# Reshaping an antibody interface against a DUF3310 protein

The target is a DUF3310 domain-containing protein from Caudoviricetes, the tailed bacteriophages. Its site is largely helical, combining a leucine patch, an exposed tryptophan and several acidic side chains.

Target sequence: MTHDPVNHPDHYTSHPSGVECIEITRWLSFDVGNAVKYVWRAGLKEATEPAEDLGKARFYLLDMLGKLPSRNISPPPREAKHLLVRVITAESEQYGEDHPRVWFYRFIRDGMYPQALKELDEMLEDLGIGLEL

Starting antibody Fv: VH: QVQLVQSGAEVKKPGSSVKVSCKASGYLFKYYDIHWVRQAPGQGLEWIGYIEIYRGIIEYNQNFKDKATITADESTNTAYMELSSLRSEDTAFYFCAREHRALDYWGQGTTVTVSS VL: DIQLTQSPSSLSASVGDRVTMSCKSSQSLSDSPHGINKLAWYQQKPGKAPKLLIYWASILKSGVPSRFSGSGSGTDFTLTISSLQPEDIATYYCHQSGSGNTFGGGTKLEIK

Predicted structure:
């Protein structure tokens, strides 16, 4: 199967769910949206630097968790949750129900951001990346 | 590499107190719960309590709520457990452990011996 | 409070044997909304800290030999060693974190 990496980067890297990343991230805060975006990018077949992208996702979650009081951190709105369910289903079929990618998206959907961060840390550790700041 | 390093062995008199430290490295200390577990000589594992450092929540086993005090210092990445009013039956190994999905990394253990 | 009952309390087997041990919870450990059974298995060798083997009932911790597996849900859980090795001499503990925190009494495994 052939794709066009030159003209349509998002097209050639379409998620198996059929959902586009921006359909979800436009509903999310800057930090949460970027965390989702970079986990999304790290999982694409054409990803060349998944560890770098996971590190970027981690940066954005840490920025939010470290700078905002927990009461100011909101779960995704219903519009994003609905689409995240489809993403979770497709990720589960591809990676298995227990994969850290799948649990990352579940925790994002449910607004459990410290737990999502821990799943990111597991993905980075599986790639051999140190996690101290 | 995640690592938990505990303070050294303690020999104490009945009625005194002891404070065991657990220094964490290799991960973001604030975002992971720290549990404390006791093991008397020849006995099983007994859960003492935990601290959820991010939210500042501390929970104890009912059997230890008047015995143990759990704290953490984010500036030094160190968790503490203090045992008060020591008795001979407090003689045990004491472990700290980090939680991610389960108790995935453990300290080496600290022996506390209470004898007259 | 949830109680965990491990059986047998001790077990003797030969190298190469398939070994099973049980952990039974006084209450269901299924966690809503994700359906997680917060049940873990630990190996402890004499004089050492416990090591995590299995979490969420059935998931193998990275770096743990594949001869270890966990199964069960709700109240009944099993740890299996498919082909016992000499280095598997240890005491095995289950632990729940679904409602409070509880350890089982342990199963001591010896090689014949």
């Amino acid at each position: 199967m052939t794709h066009d990496p030159v003209n349509h980067p998002d097209h050639y890297t379409s998620h198996p769910s059929g959902v586009e990343c921006i359909e979800i991230t436009r509903w999310l805060s800057f930090d949460v949206g970027n965390a989702v975006k970079y986990v999304w990018r790290a999982g694409l077949k054409e990803a060349t630097e998944p560890a770098e992208d996971l590190g970027k996702a981690r940066f954005y979650l840490l920025d939010m968790l470290g700078k905002l009081p927990s009461r100011n951190i909101s779960p995704p709105p219903r519009e994003a949750k609905h689409l995240l369910v489809r993403v979770i289903t497709a990720e589960s079929e591809q990676y298995g129900e227990d994969h850290p990618r799948v649990w990352f998206y579940r925790f994002i959907r449910d607004g459990m951001y410290p737990q999502a961060l821990k799943e990111l840390d597991e993905m980075l550790e599986d790639l051999g990346i140190g996690l101290e700041l | 590499q995640v690592q938990l390093v505990q303070s050294g062995a303690e020999v104490k008199k009945p009625g005194s107190s002891v404070k065991v430290s657990c220094k964490a490295s290799g991960y973001l200390f604030k975002y992971y719960d720290i549990h404390w577990v006791r093991q008397a000589p020849g006995q099983g594992l007994e859960w003492i309590g935990y601290i959820e450092i991010y939210r500042g929540i501390i929970e104890y086993n009912q059997n230890f709520k008047d015995k143990a005090t759990i704290t953490a210092d984010e500036s030094t990445n160190t968790a503490y457990m203090e045992l008060s009013s020591l008795r001979s039956e407090d003689t045990a190994f004491y472990f700290c452990a980090r939680e991610h999905r389960a108790l995935d990394y453990w300290g080496q253990g600290t022996t506390v011996t209470v004898s007259s | 409070d949830i109680q965990l009952t491990q059986s047998p309390s001790s077990l003797s087997a030969s190298v190469g044997d398939r070994v099973t041990m049980s952990c039974k919870s006084s209450q269901s450990l299924s966690d809503s909304p994700h359906g997680i059974n917060k049940l873990a298995w630990y190996q402890q060798k004499p004089g050492k800290a416990p090591k995590l083997l299995i979490y969420w009932a059935s998931i193998l911790k990275s770096g743990v030999p594949s001869r270890f597996s966990g199964s069960g849900s709700g109240t009944d859980f099993t740890l299996t060693i498919s082909s016992l090795q000499p280095e598997d001499i240890a005491t095995y503990y289950c632990h729940q974190s679904g409602s409070g925190n509880t350890f089982g009494g342990g199963t001591k495994l010896e090689i014949k």

All structures and effects on binding are a model's predictions, presumably reasonable but unmeasured. Numbering runs sequentially along each chain. Binder residues are labelled VH or VL, and unlabelled residues belong to the target. Each variant is built on and compared with the reference, the best design so far.

## 1. VH Tyr31Val

VH Tyr31, in CDR-H1, rests against Leu62, Leu65 and Leu117. Benchmarked against the reference, the valine variant ranks far lower for predicted binding. It cannot be placed reliably on the target. Valine's branching near the backbone may suit this loop poorly.

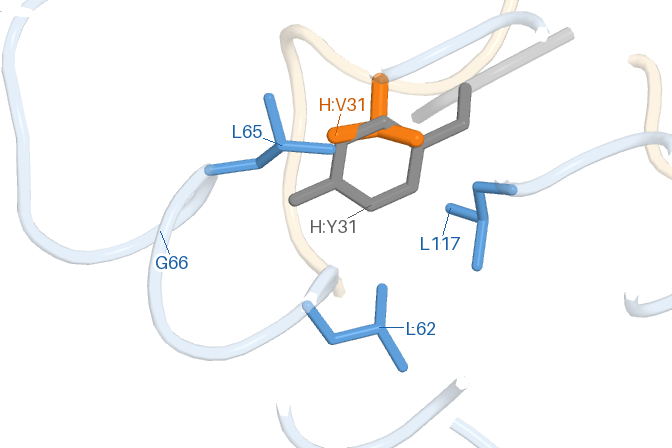
VH Tyr31Val, with the old side chain gray, the new one orange, and target Leu62, Leu65, Gly66 and Leu117 blue. Dashes in these pictures mark polar contacts in a single prediction; the text follows the consensus of the predictions, so the two can differ.

## 2. VL Pro33Gln

VL Pro33, in CDR-L1, has no consistent target contact. Relative to the reference, glutamine strengthens the modelled association and is carried forward. It brushes Asp110 and Met112, while VL His34 gains contact with Met112 and VH Tyr54 hydrogen-bonds to the Leu65 backbone. Removing proline's rigid ring may let the loop settle better.

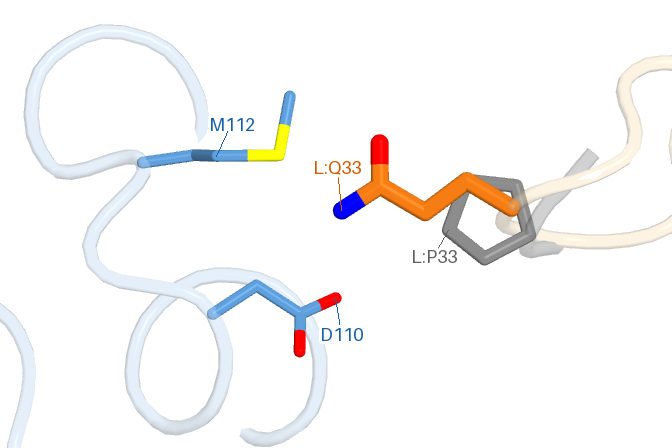
VL Pro33Gln beside target Asp110 and Met112.

## 3. VH His100Tyr

VH His100, in CDR-H3, lies against Lys118 and hydrogen-bonds to Glu122. It would seem that tyrosine leaves predicted affinity higher, so it joins the reference. Its ring meets Lys118, Glu119 and Glu122, with a hydrogen bond to Glu119. This broader coverage plausibly outweighs the lost links from VH Tyr32 to Asp121 and VH Tyr54 to Leu65.

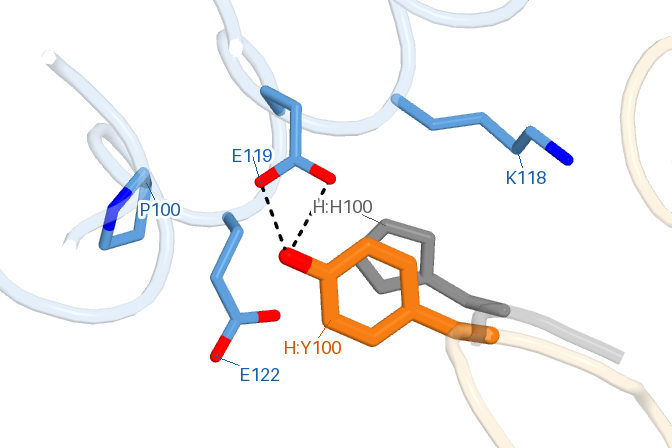
VH His100Tyr with target Pro100, Lys118, Glu119 and Glu122.

## 4. VH Leu28Pro + VH Tyr54Phe

VH Leu28, in CDR-H1, touches Arg58, Leu62 and Leu133, while VH Tyr54, in CDR-H2, touches Pro114. This variant probably binds worse, according to the model. Phenylalanine keeps Pro114 and adds Leu65, but proline only grazes Arg58 and Asp121. Lost leucine packing is a likely cause, though neither substitution is tested alone.

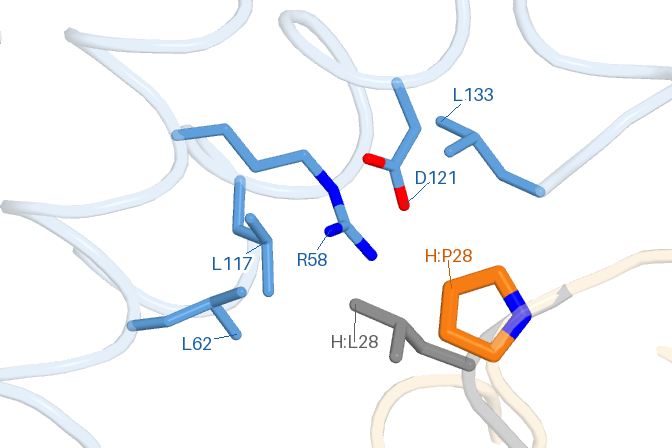
VH Leu28Pro near target Arg58, Leu62, Asp121 and Leu133.

## 5. VH Tyr31Trp + VL Trp56Tyr

VH Tyr31 covers the leucine patch, and VL Trp56, in CDR-L2, meets Trp103. The pair appears to impair predicted binding severely. The binder shifts: VH Trp31 lies against Arg58 and Asp121, while VL Tyr56 touches Trp103 and Phe107. Tryptophan may be too bulky for the patch, but either substitution could contribute.

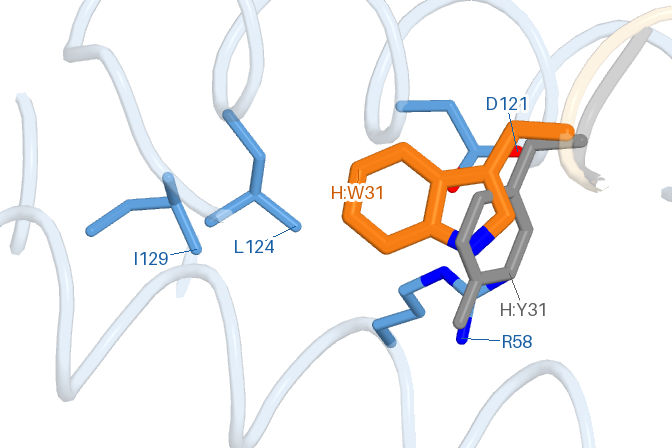
VH Tyr31Trp near target Arg58, Asp121, Leu124 and Ile129, with the old binder laid onto the new pose.

## 6. VL Gly98Leu

VL Gly98, in CDR-L3, makes no lasting contact with the target. With leucine here, the binder is predicted to hold about as tightly as the reference, which stays unchanged. Leucine also finds no partner, so its added hydrophobic surface presumably goes unused.

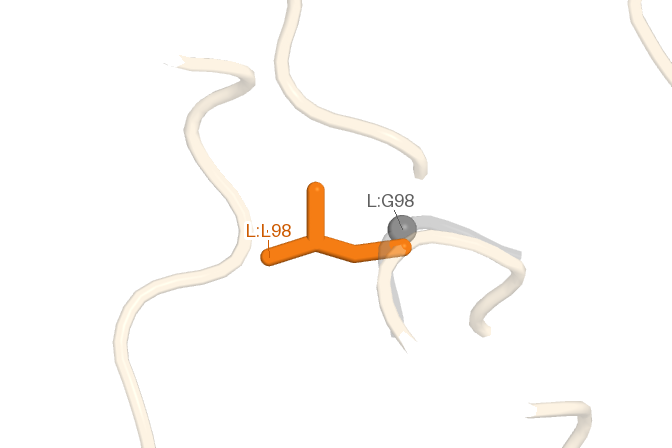
VL Gly98Leu, with no target residue close enough to draw.

## 7. VH Tyr31Gly

This substitution removes the ring that VH Tyr31 lays on Leu62, Leu65 and Leu117. Benchmarked against the reference, the variant ranks about equally for computed binding and is not retained. The binder shifts, with glycine skimming the surface. VH Leu28 trades Leu62 for Asp121 and Leu124, and VH Tyr32 gains Asp121. These contacts may compensate for the missing ring.

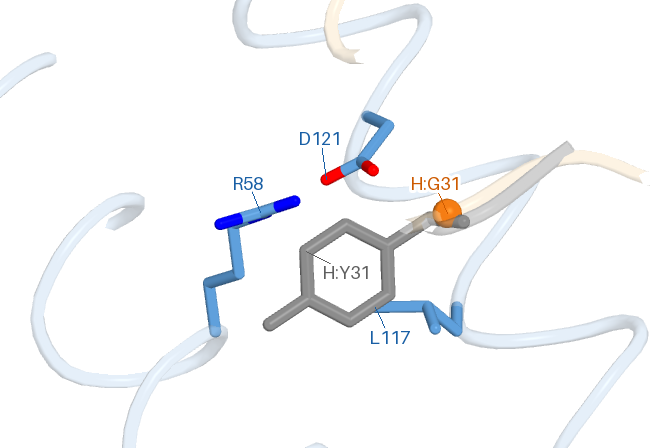
VH Tyr31Gly near target Arg58, Leu117 and Asp121, with the old binder laid onto the new pose.

## 8. VH Arg101Met

VH Arg101, in CDR-H3, forms a salt bridge with Glu119, hydrogen-bonds to the Asp98 backbone and leans on Trp103. Relative to the reference, methionine greatly weakens the predicted association. No dependable binding geometry emerges. Methionine is long but neutral, suggesting that arginine's charge and hydrogen bonding matter here.

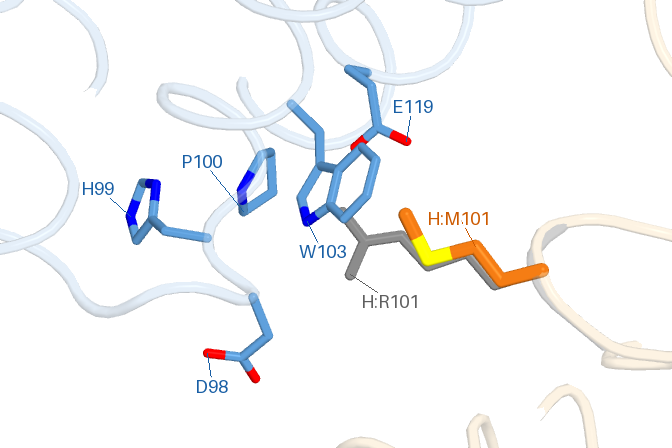
VH Arg101Met laid onto the reference pose, near target Asp98, Trp103 and Glu119.

## 9. VH Arg101Asp + VL Ile59Val

VH Arg101 links Asp98, Trp103 and Glu119, while VL Ile59, in CDR-L2, touches Asp98. It would seem that the pair leaves computed affinity far lower. The binder's placement becomes uncertain. Aspartate would bring negative charge toward Glu119, a plausible source of repulsion, though valine's share is unknown.

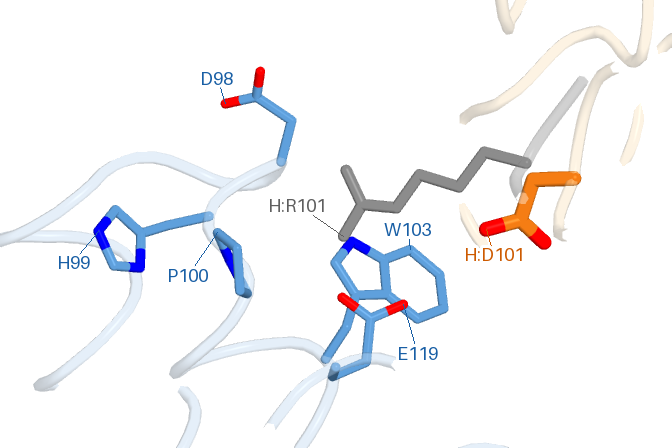
VH Arg101Asp laid onto the reference pose, near target Asp98, Trp103 and Glu119.

## 10. VH Gly26Asn

VH Gly26, in CDR-H1, just reaches Leu131. The asparagine variant is expected to bind about equally, and the reference stands. The new side chain only brushes Glu125 and Leu133, probably too lightly to matter.

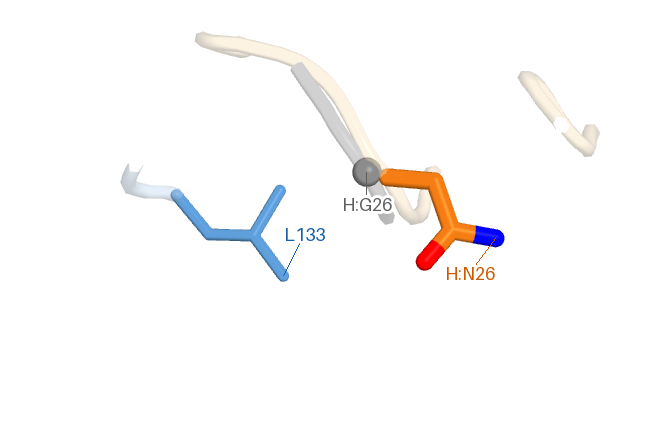
VH Gly26Asn beside target Leu133.

## 11. VH Arg101Leu + VL Trp56Phe

Both original residues touch Trp103, and VH Arg101 also engages Asp98 and Glu119. The pair appears to impair modelled binding greatly. No reliable arrangement is found. Leucine cannot form the salt bridge, a likely cause given the methionine result, although the smaller VL ring may contribute.

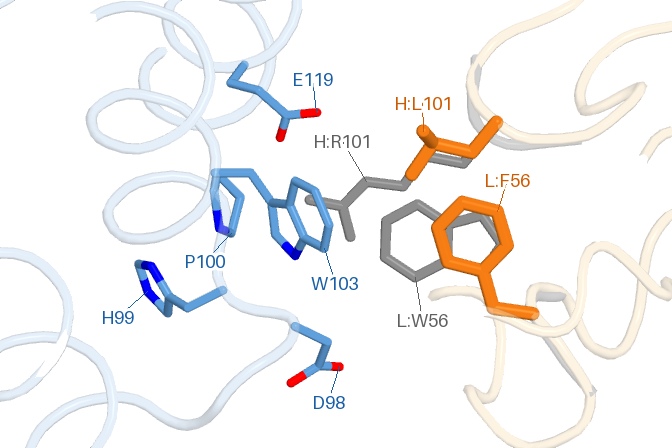
VH Arg101Leu + VL Trp56Phe laid onto the reference pose, near target Asp98, Trp103 and Glu119.

## 12. VH Leu28Phe

VH Leu28 sits among Arg58, Leu62 and Leu133. With phenylalanine here, the binder is predicted to hold more loosely. The ring gains Asp121 and Leu131 but leaves Leu62, while VH Tyr31 loses Leu65 and VH Tyr54 loses Pro114. Its bulk may disturb hydrophobic packing more than new salt bridges from VH Arg98 to Glu122 and Glu125 can repay.

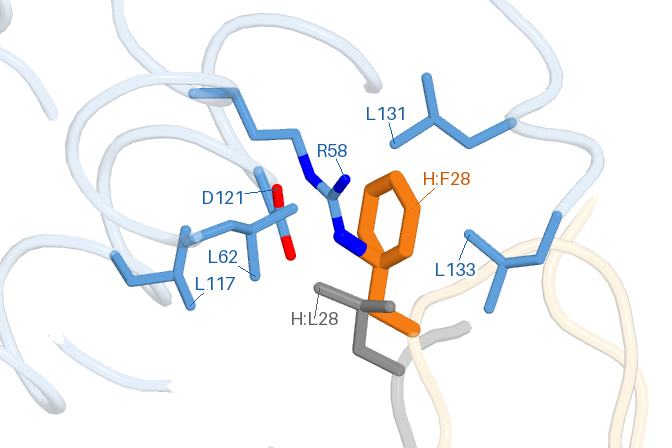
VH Leu28Phe among target Arg58, Leu62, Asp121, Leu131 and Leu133.

## 13. VH Leu28Trp + VH Tyr100Asn

VH Leu28 contacts Arg58, Leu62 and Leu133, and VH Tyr100 spans Lys118, Glu119 and Glu122. Benchmarked against the reference, this variant ranks far lower for predicted binding. Its position on the target is unresolved. Crowding by tryptophan and lost coverage with asparagine are both plausible, but cannot be separated.

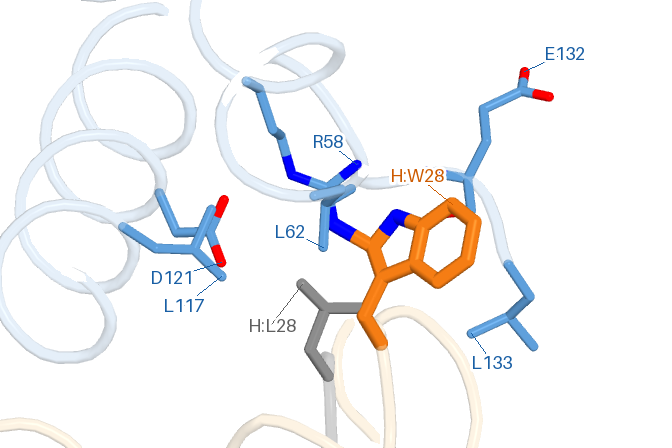
VH Leu28Trp near target Arg58, Leu62, Leu117 and Leu133.

## 14. VH Tyr32Phe

VH Tyr32, in CDR-H1, rests on Lys118. Relative to the reference, removing its hydroxyl sharply weakens the computed association. Phenylalanine only grazes Lys118 and Asp121, and VH Leu28 loses Leu62. The hydroxyl may suit these charged surroundings, but it has no steady hydrogen bond to the target in this reference, so the contacts do not fully explain the loss.

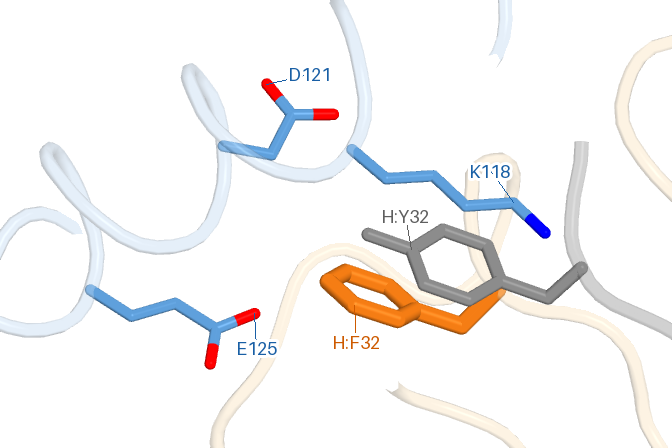
VH Tyr32Phe beside target Lys118, Asp121 and Glu125.

## 15. VH Gly26Asp + VL Ile59Ser

VH Gly26 skims Leu131, and VL Ile59 lies against Asp98. It would seem that the pair leaves predicted affinity higher, and both are carried forward. Serine hydrogen-bonds to Asp98, while aspartate still only skims Leu131. VH Leu28 gains Asp121 and Leu131, and VH Tyr32 recovers its hydrogen bond to Asp121. A hydroxyl plausibly suits Asp98 better than a hydrocarbon does, but neither substitution can take sole credit.

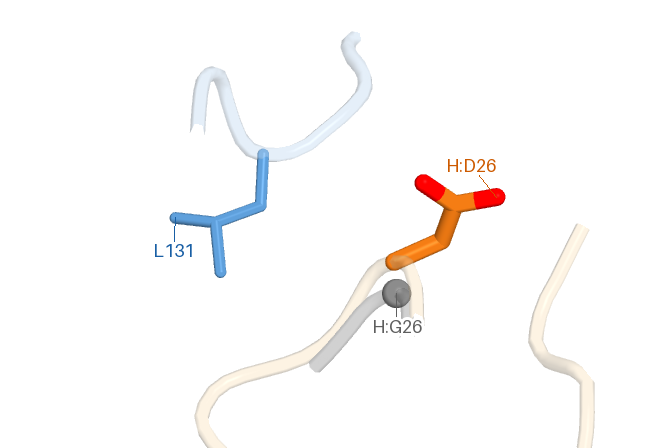
VH Gly26Asp beside target Leu131.

## 16. VH Tyr54Ile

VH Tyr54 now touches Leu65, Ser70 and Pro114. The isoleucine variant probably binds about equally in the model, and tyrosine stays. Isoleucine makes no consistent contact, while VH Tyr31 gains Pro114 and loses Leu62, and VH Leu28 loses Asp121 and Leu131. The contacts do not explain why these losses are tolerated.

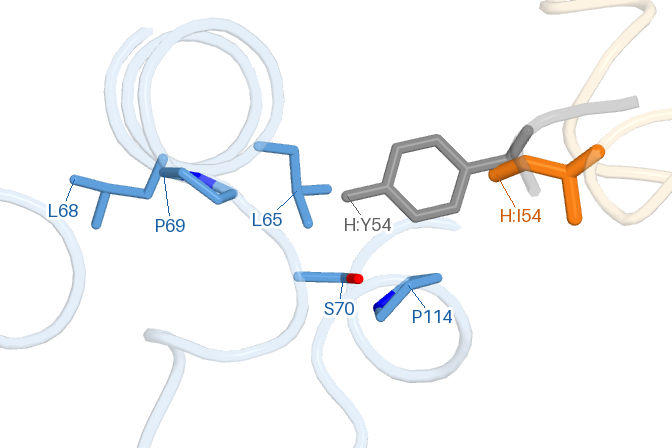
VH Tyr54Ile near target Leu65, Ser70 and Pro114.

## 17. VL His34Ile

VL His34, in CDR-L1, touches Trp103 and Met112 and hydrogen-bonds to Asp110. Isoleucine appears to have little effect on predicted binding and is not adopted. Only the Trp103 contact remains. The hydrogen bond may be worth little because water can take its place.

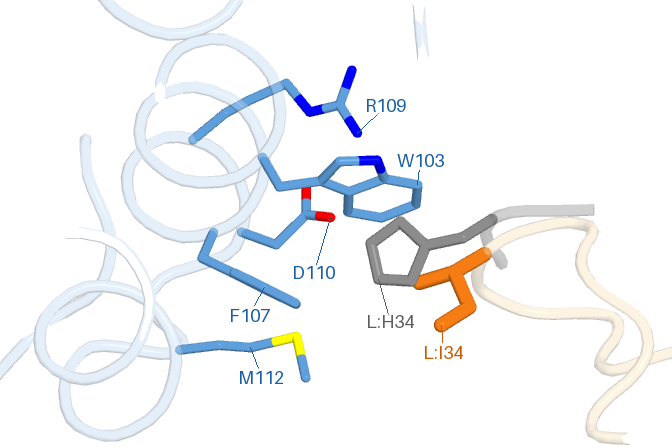
VL His34Ile near target Trp103, Phe107, Asp110 and Met112.

## The resulting design

The best design is variant 15, carrying VH Gly26Asp + VH His100Tyr + VL Pro33Gln + VL Ile59Ser. It ranks far above the start for predicted binding, with a confidently modelled interface.

Final sequence: VH: QVQLVQSGAEVKKPGSSVKVSCKASDYLFKYYDIHWVRQAPGQGLEWIGYIEIYRGIIEYNQNFKDKATITADESTNTAYMELSSLRSEDTAFYFCAREYRALDYWGQGTTVTVSS VL: DIQLTQSPSSLSASVGDRVTMSCKSSQSLSDSQHGINKLAWYQQKPGKAPKLLIYWASSLKSGVPSRFSGSGSGTDFTLTISSLQPEDIATYYCHQSGSGNTFGGGTKLEIK

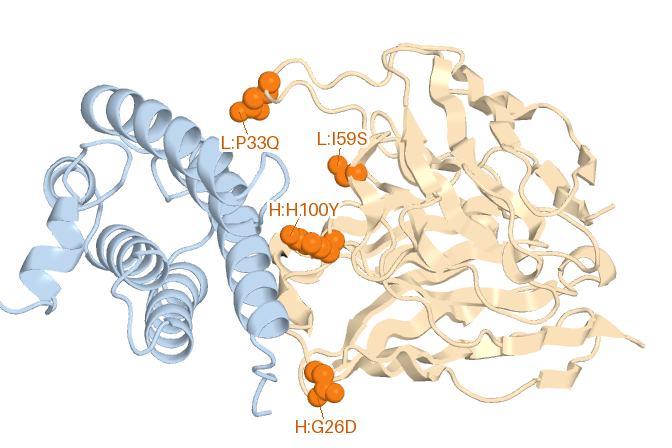
The final complex, with the target pale blue, the binder pale orange and side chains that differ from the start as orange spheres.

## What this target wants

The predictions favor positive charge and hydrogen-bond donors facing the acidic residues. VH Arg101, paired with Glu119, is the clearest case, since every variant replacing it fares far worse. Tyrosine is favored over phenylalanine at VH 32 and over histidine at VH 100, where rings lie along Lys118 and hydroxyls can reach nearby carboxylates. Glutamine is favored over proline at VL 33, while serine at VL 59 is supported only together with aspartate at VH 26.

At the leucine patch, the predictions favor leucine at VH 28 and accept tyrosine or glycine at VH 31. VL Ile36 and VL Trp56 cover Trp103, though their individual worth is untested. VH 54 and VL 34 tolerate isoleucine, so a visible contact is not always a necessary one.

The predictions argue against neutral or acidic replacements at VH 101, phenylalanine at VH 28 or VH 32, and valine at VH 31. Proline at VH 28 and tryptophan at VH 28 or VH 31 are also suspect, though seen only in paired substitutions.